Substitutions in a nanobody against a PsbP C-terminal domain-containing protein

The target is a PsbP C-terminal domain-containing protein from unclassified Deltaproteobacteria.

Target sequence: MLAVVLSLVFTSTQLIAQNDGQPVVNDLLGVTVSPPEGWELVKLPGNDKSIASYRHAESGSQLEVIGTKLINSDMTQVFFDTFHQSLLGADFVEYSAATDTKIGAIDGKQTEYSFEHTGLKLRVVVFSFTKDDSAFLVIGYFEDAKRDTYYESLKSLVDQLKFS

Starting nanobody, numbered sequentially along the chain: EVQLVESGGGLVQAGGSLRLSCAASGFTISKSFMYWYRQAPGKEREWVAAILLRGTTYYADSVKGRFTISRDNSKNTVYLQMNSLKPEDTAVYYCNVLVPIGPFEQKEYWGQGTQVTVSS

Modelled complex:
Amino acid sequence: MLAVVLSLVFTSTQLIAQNDGQPVVNDLLGVTVSPPEGWELVKLPGNDKSIASYRHAESGSQLEVIGTKLINSDMTQVFFDTFHQSLLGADFVEYSAATDTKIGAIDGKQTEYSFEHTGLKLRVVVFSFTKDDSAFLVIGYFEDAKRDTYYESLKSLVDQLKFS
Amino acid sequence: EVQLVESGGGLVQAGGSLRLSCAASGFTISKSFMYWYRQAPGKEREWVAAILLRGTTYYADSVKGRFTISRDNSKNTVYLQMNSLKPEDTAVYYCNVLVPIGPFEQKEYWGQGTQVTVSS
Repeated sequence: MLAVVLSLVFTSTQLIAQNDGQPVVNDLLGVTVSPPEGWELVKLPGNDKSIASYRHAESGSQLEVIGTKLINSDMTQVFFDTFHQSLLGADFVEYSAATDTKIGAIDGKQTEYSFEHTGLKLRVVVFSFTKDDSAFLVIGYFEDAKRDTYYESLKSLVDQLKFS
Repeated sequence: EVQLVESGGGLVQAGGSLRLSCAASGFTISKSFMYWYRQAPGKEREWVAAILLRGTTYYADSVKGRFTISRDNSKNTVYLQMNSLKPEDTAVYYCNVLVPIGPFEQKEYWGQGTQVTVSS
């Protein structure tokens, strides 16, 4: 199943705090997600593809780890382009061209998107990569002015991912 | 209420053609992500084709050059044109849709499936 579920930024109909400081282990996808310092683990309603979601209470910034098994390797580009077009369909625009990056030893891409309507300015930073037969997105949702302050937490989340 | 109804399956000889239809109601296909999957008996379901929100199309390697996904917004219907059919294309074909319902929220729906049988 190729489905991308996006979370609401800065508003949610329901957030369930689960902050016990423990890593989130996903055995099916072979990934362990460590909580970034100062962020609270939350569960977002209707987002069953999310491995882990974190909220920074003071800023309202959010981090999310999404992963899925690819039914076949042909689906890699479809999965990433589905997410890309979901953001474009929500009136985001590409802020910068995708750049090559590393997730530990894994080659990936970093892409940024921006949104501006009626005084609301948002920035979305996305790390995208594959590992074995799975595809992953690690996403930061920020107010535009707060992107640089909280990007380091997103990068820490990415750098601390462990694969089994 | 959202509904997806596949049709156009049947029995066809190898080398033949079929066109599958996926008629949608309760949402507008021009603003949705549409996919075809198939599942043969005893095998895992596999992805076949996609037509994304902005009209970009993708195909699994096993069907490239033989299958074409398209949509007709006036009929709120997605098609899968299948040419040069092979016995290994025998499967139940499923229509799948992701419907955006907010800036960061989507709902997923599946059709009931339509049988395609390709005889040698």

All structures here are computed rather than measured, so read every effect on binding as a prediction.

The first candidate is Phe33→Ile in the binder's CDR1, where the ring rests on the target's helical residues Thr82, Gln85 and Ser86. In the model, this makes the binder less sticky than the starting design, our current lead. No reliable pose emerges, but isoleucine may cover too little of the helix.

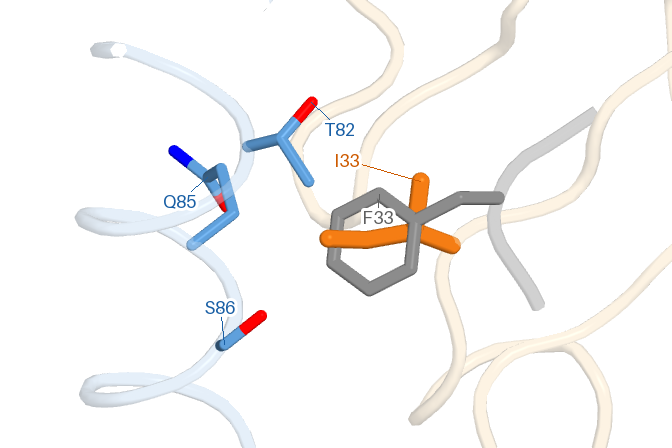
Phe33→Ile beside target Thr82, Gln85 and Ser86, with the old side chain gray, the new one orange and target residues blue. Each close-up shows one of several predicted models, with close polar atoms joined by dashes; the text follows the consensus of the predictions, so the two can differ.

Tyr58→Val changes a CDR2 residue that lies against target Gln77, Val78 and Asp81 and hydrogen-bonds to Asp81. The variant's affinity is estimated to be far below the current lead's. Its placement is uncertain, though valine plainly offers neither tyrosine's reach nor its hydroxyl.

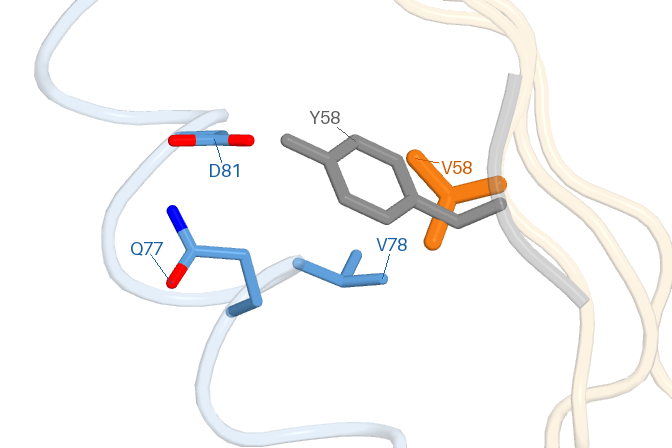
Tyr58→Val near target Gln77, Val78 and Asp81.

Also in CDR2, Leu52→Asn replaces a side chain nestled against target Asp81 and Gln85. The model estimates that this diminishes binding, and it cannot settle on a pose. Even polar target residues have carbon-rich stems, which leucine probably covers better than an amide does.

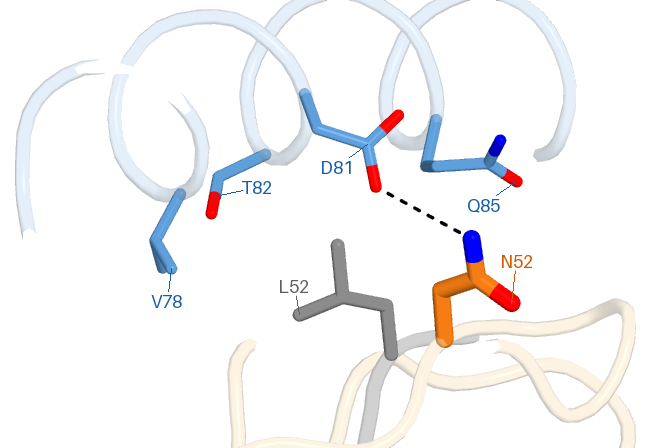
Leu52→Asn near target Val78, Asp81, Thr82 and Gln85.

Tyr58→His returns to the ring that spans target Gln77, Val78 and Asp81. The variant is expected to fall short of the current lead, with no dependable pose. Histidine keeps a ring and can donate a hydrogen bond, perhaps explaining a smaller loss than valine's, but it has a shorter reach than tyrosine.

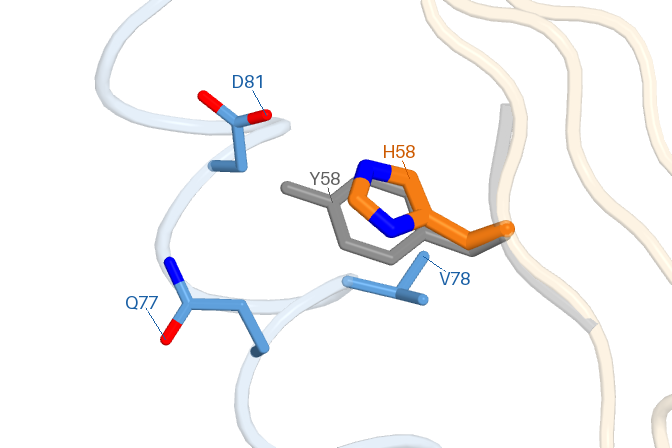
Tyr58→His, laid onto the earlier design's pose, with target Gln77, Val78 and Asp81.

Tyr35→Gly removes a CDR1 side chain that hydrogen-bonds to target Thr82. The result is predicted to be a weaker binder than the current lead. The complex is poorly defined, but glycine cannot supply that side-chain bond and may leave a gap.

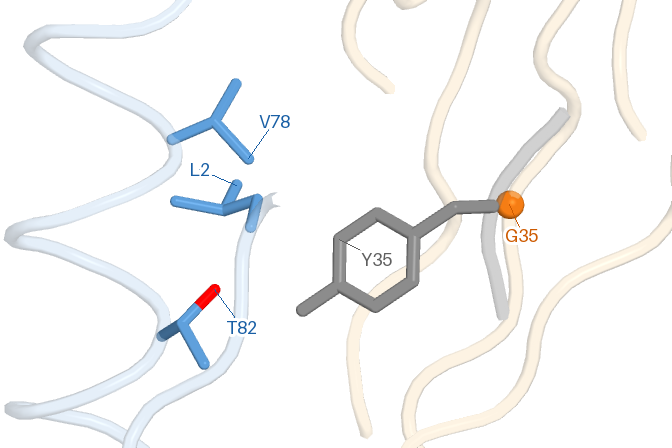
Tyr35→Gly, laid onto the earlier design's pose, with target Leu2, Val78 and Thr82.

Leu53→Asp alters a CDR2 residue that meets target Gln85 through both packing and a backbone hydrogen bond. The substitution appears unfavorable to predicted binding, and the docking is unclear. Aspartate keeps the backbone groups, so the cost may come from trading a nonpolar surface for a charge.

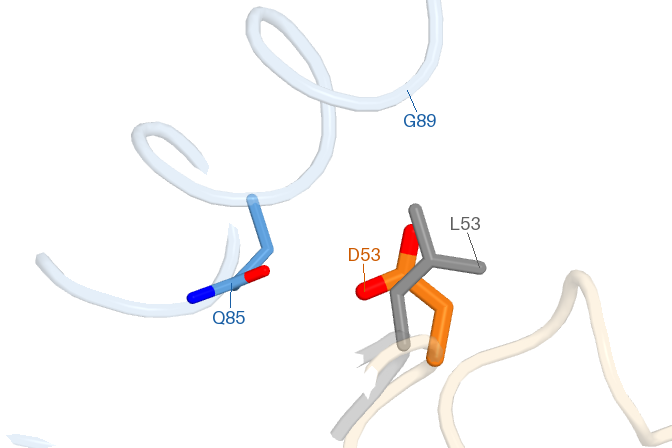
Leu53→Asp near target Gln85 and Gly89.

Leu52→Arg puts a long, positive side chain where leucine touches target Asp81 and Gln85. This leaves the modeled binder much less sticky than the current lead, without a trustworthy pose. A salt bridge to Asp81 is conceivable, but the space may be too tight for arginine.

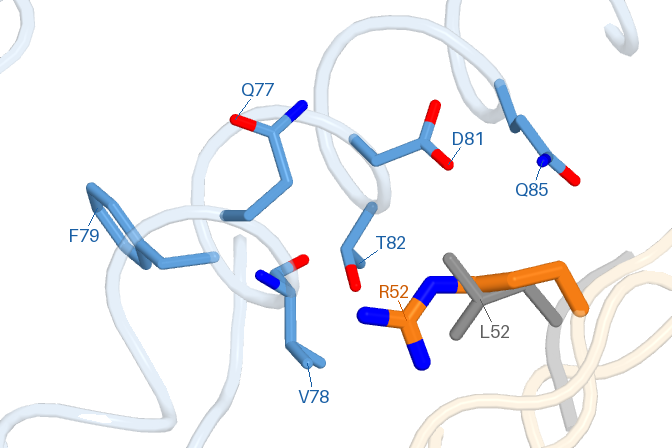
Leu52→Arg, laid onto the earlier design's pose, with target Val78, Asp81, Thr82 and Gln85.

Leu52→His tries a polar ring against the same target pair, Asp81 and Gln85. Estimated affinity is far lower than the current lead's, and the binder's position is unresolved. Taken with asparagine and arginine, this suggests a site suited to leucine's shape and nonpolar character.

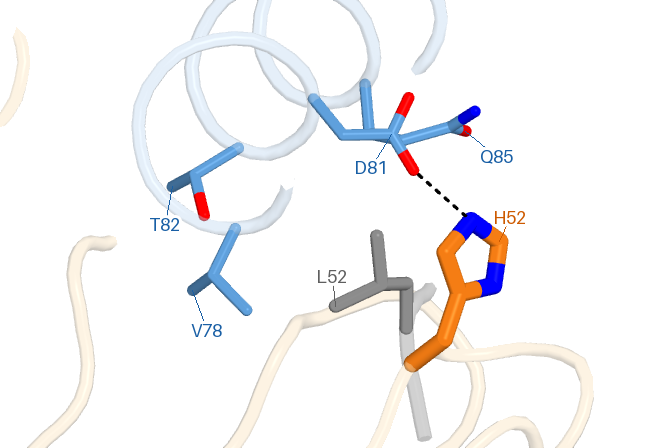
Leu52→His near target Val78, Asp81, Thr82 and Gln85.

Tyr58→Phe removes just the hydroxyl from the residue that touches target Gln77 and Val78 and hydrogen-bonds to Asp81. The model estimates a sharp drop in binding and finds no convincing pose. Since the ring remains, the bond to Asp81 probably matters a great deal.

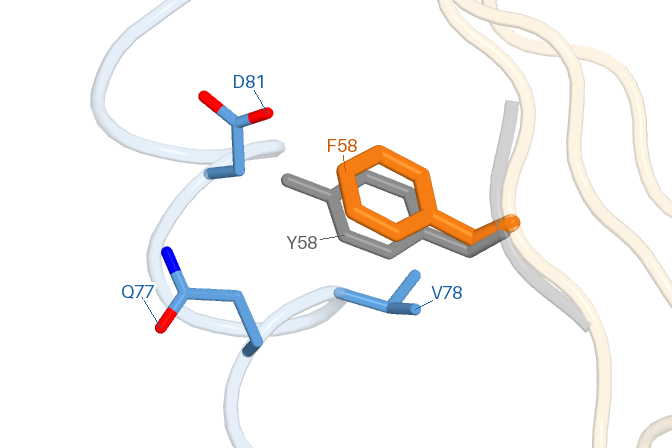
Tyr58→Phe, laid onto the earlier design's pose, with target Gln77, Val78 and Asp81.

In CDR3, Phe104→Ile replaces a ring surrounded by target Leu8, Leu87, Phe92 and Tyr141. The variant is expected to bind better than the current lead, and it takes over that role. Ile104 keeps Tyr141 but otherwise shifts to target Phe10 and Phe83, while the binder's Pro103 picks up target Val9. A compact, branched side chain may fit this hydrophobic patch more comfortably.

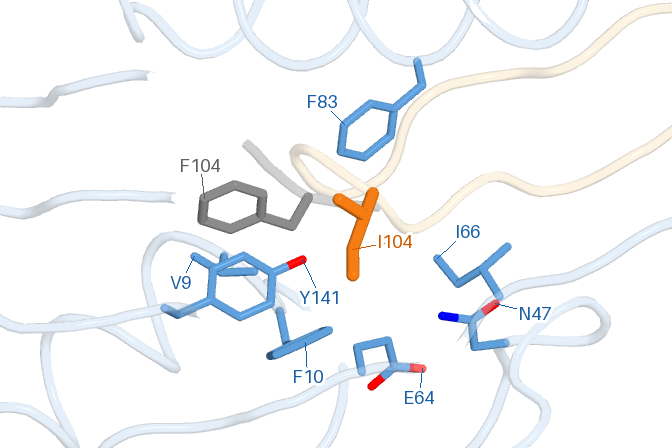
Phe104→Ile among target Val9, Phe10, Phe83 and Tyr141.

Ile104→Tyr puts a ring where isoleucine now touches target Phe10, Phe83 and Tyr141. This is predicted to be a weaker binder than the current lead. Tyr104 contacts target Leu8 and Tyr141 and makes a backbone hydrogen bond to Asn47, but the binder's Pro103 loses target Val9 and Ala90. Aromatic bulk may push the loop out of its better fit.

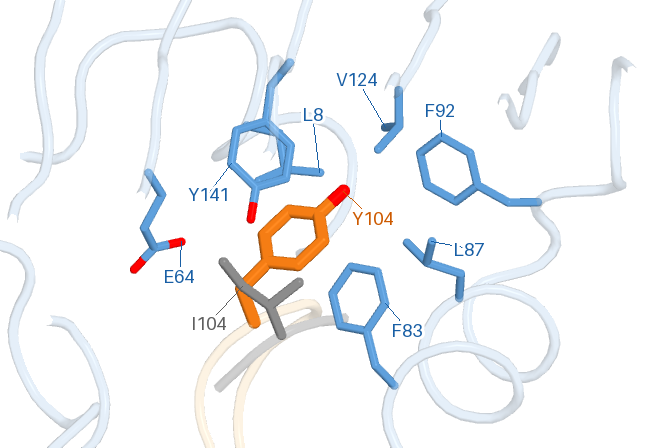
Ile104→Tyr among target Leu8, Phe83, Leu87 and Tyr141.

Gln106→Phe changes a CDR3 residue that hydrogen-bonds to target Ser86. The substitution looks highly favorable to predicted binding, and this candidate becomes the current lead. Phe106 lies against target Thr82, Phe83 and Ser86, and the binder's Ile104 gains target Ile139. Burying this stretch of helix is probably worth more than the lost hydrogen bond.

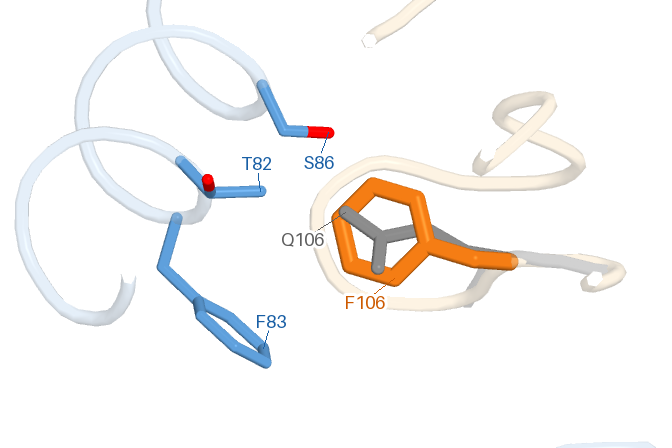
Gln106→Phe against target Thr82, Phe83 and Ser86.

Leu52→Asn comes up again, now alongside Ile104 and Phe106, replacing the leucine that touches target Asp81 and Gln85. It renders the modeled binder far less sticky than the current lead, with no clear pose. The altered CDR3 apparently cannot compensate for losing leucine's packing.

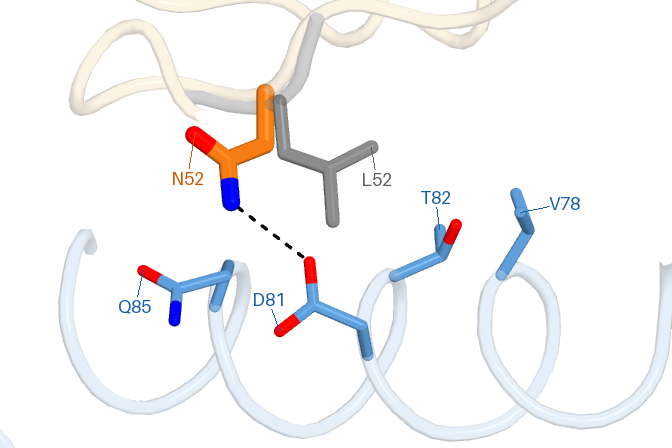
Leu52→Asn beside target Val78, Asp81, Thr82 and Gln85.

Phe33→Gly strips away the ring covering target Thr82, Gln85 and Ser86. Affinity is estimated to be well below the current lead's, a large loss. Gly33 makes no lasting contact, and the binder's Trp47 and Ile104 lose backbone hydrogen bonds to target Asn72 and Asn47, respectively. The ring may help seat the whole interface.

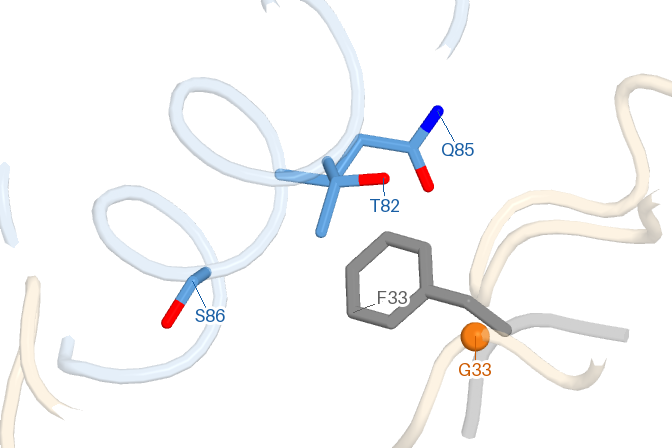
Phe33→Gly near target Thr82, Gln85 and Ser86.

One candidate combines Phe33→Val with Arg54→Pro. Phe33 covers target Thr82, Gln85 and Ser86, while Arg54 in CDR2 touches Gln85 and Leu88 and forms a backbone hydrogen bond to Gln85. The model estimates greatly diminished binding and cannot place the binder reliably. Valine covers less surface and proline constrains the backbone, but their effects cannot be separated.

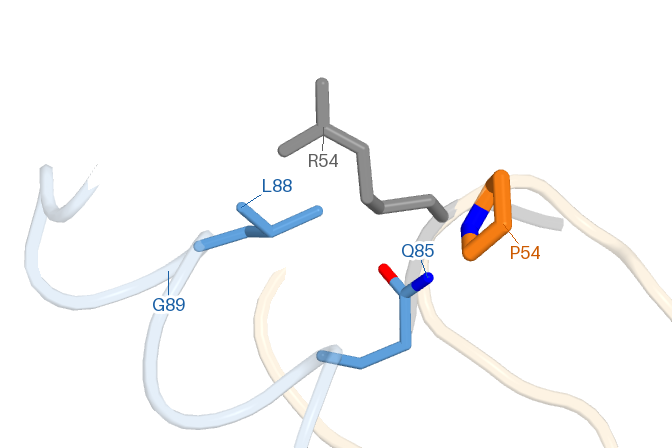
Arg54→Pro near target Gln85, Leu88 and Gly89.

Another pairs Arg54→Leu, at that contact with target Gln85 and Leu88, with Lys107→Asp, at a CDR3 position lacking any steady contact. The variant is expected to surpass the current lead in binding, and it replaces that design. Leu54 retains arginine's contacts, while Asp107 stays unengaged. The binder's Phe106 gains a backbone hydrogen bond with target Gly46 but loses Thr82. Leucine may suit target Leu88, or aspartate may reposition CDR3, so neither substitution earns the credit alone.

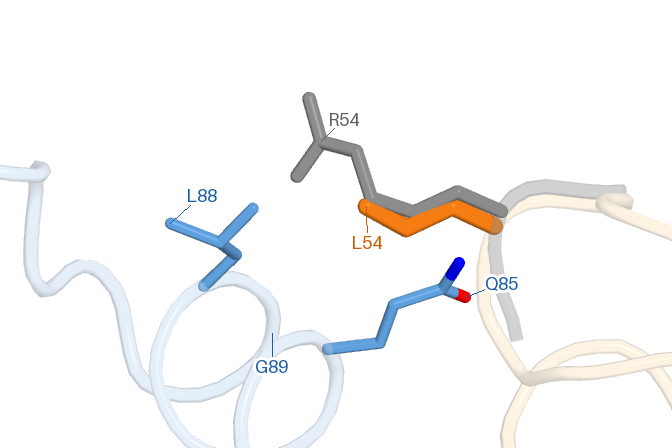
Arg54→Leu near target Gln85, Leu88 and Gly89.

Phe33→Ser places a small polar group where the ring meets target Thr82, Gln85 and Ser86. It is predicted to make a weaker binder than the current lead. Ser33 only grazes target Thr82, the binder's Leu53 loses its packing on Gln85, and its Glu105 approaches the like-charged target Glu64. Again, a broad ring seems to serve this spot best.

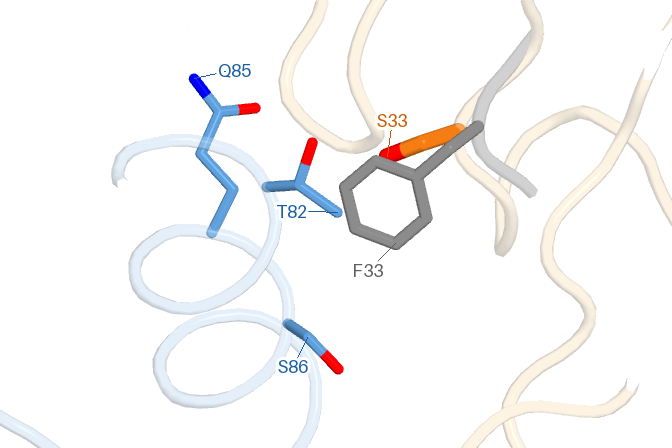
Phe33→Ser near target Thr82, Gln85 and Ser86.

Tyr35→Phe comes together with Gly102→Ile in CDR3. Tyr35 touches target Val78 and hydrogen-bonds to Thr82, while Gly102 brushes Val4 and Ser86. The pair appears unfavorable to predicted binding relative to the current lead. Phe35 has only faint contact with target Val78 and Thr82, and Ile102 reaches Leu8 as the binder's Pro103 loses target Phe92. The missing hydroxyl, a stiffer loop or both could be responsible.

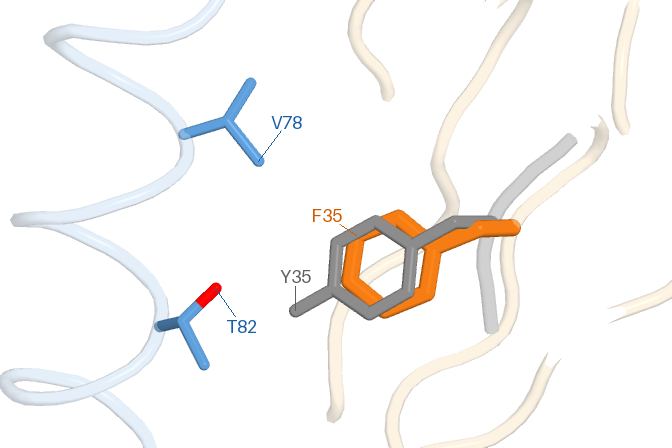
Tyr35→Phe near target Val78 and Thr82.

The best design overall carries Arg54→Leu, Phe104→Ile, Gln106→Phe and Lys107→Asp. It is predicted to bind far better than the starting nanobody, with a confidently modeled interface.

Final sequence: EVQLVESGGGLVQAGGSLRLSCAASGFTISKSFMYWYRQAPGKEREWVAAILLLGTTYYADSVKGRFTISRDNSKNTVYLQMNSLKPEDTAVYYCNVLVPIGPIEFDEYWGQGTQVTVSS

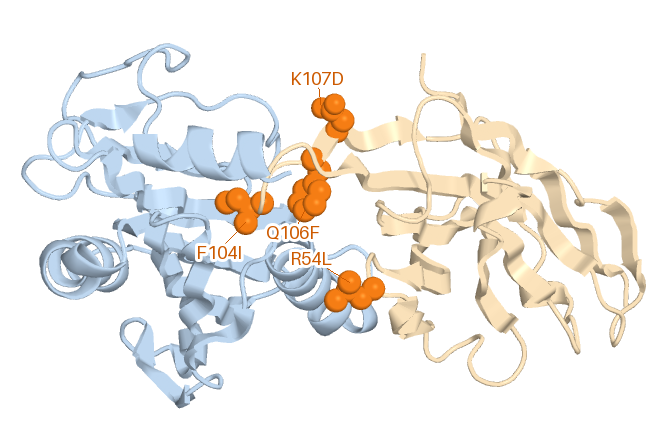
The final complex, with the target pale blue, the binder pale orange and the side chains that differ from the start as orange spheres.

The predictions favor a binder that covers the target helix around Val78, Asp81, Thr82, Gln85 and Ser86. On the binder, that means a broad ring at Phe33, nonpolar leucines at 52 and 53, and tyrosines at 35 and 58 whose hydroxyls reach target Thr82 and Asp81. The evidence for the hydroxyl is clearer at 58. The binder's framework residues Tyr37 and Trp47 add packing around target Ile71 and Met75, though neither was varied.

In CDR3, the models favor a compact hydrophobic side chain at 104, which ends up among target Phe83, Leu87, Ile139 and Tyr141, and phenylalanine at 106 against target Phe83 and Ser86. Leu54 and Asp107 are supported only as a pair. The predictions argue against shrinking the binder's residues 33, 35 or 58, putting polar or charged groups at 52 or aspartate at 53, removing the hydroxyl of Tyr58, and returning phenylalanine or tyrosine to 104.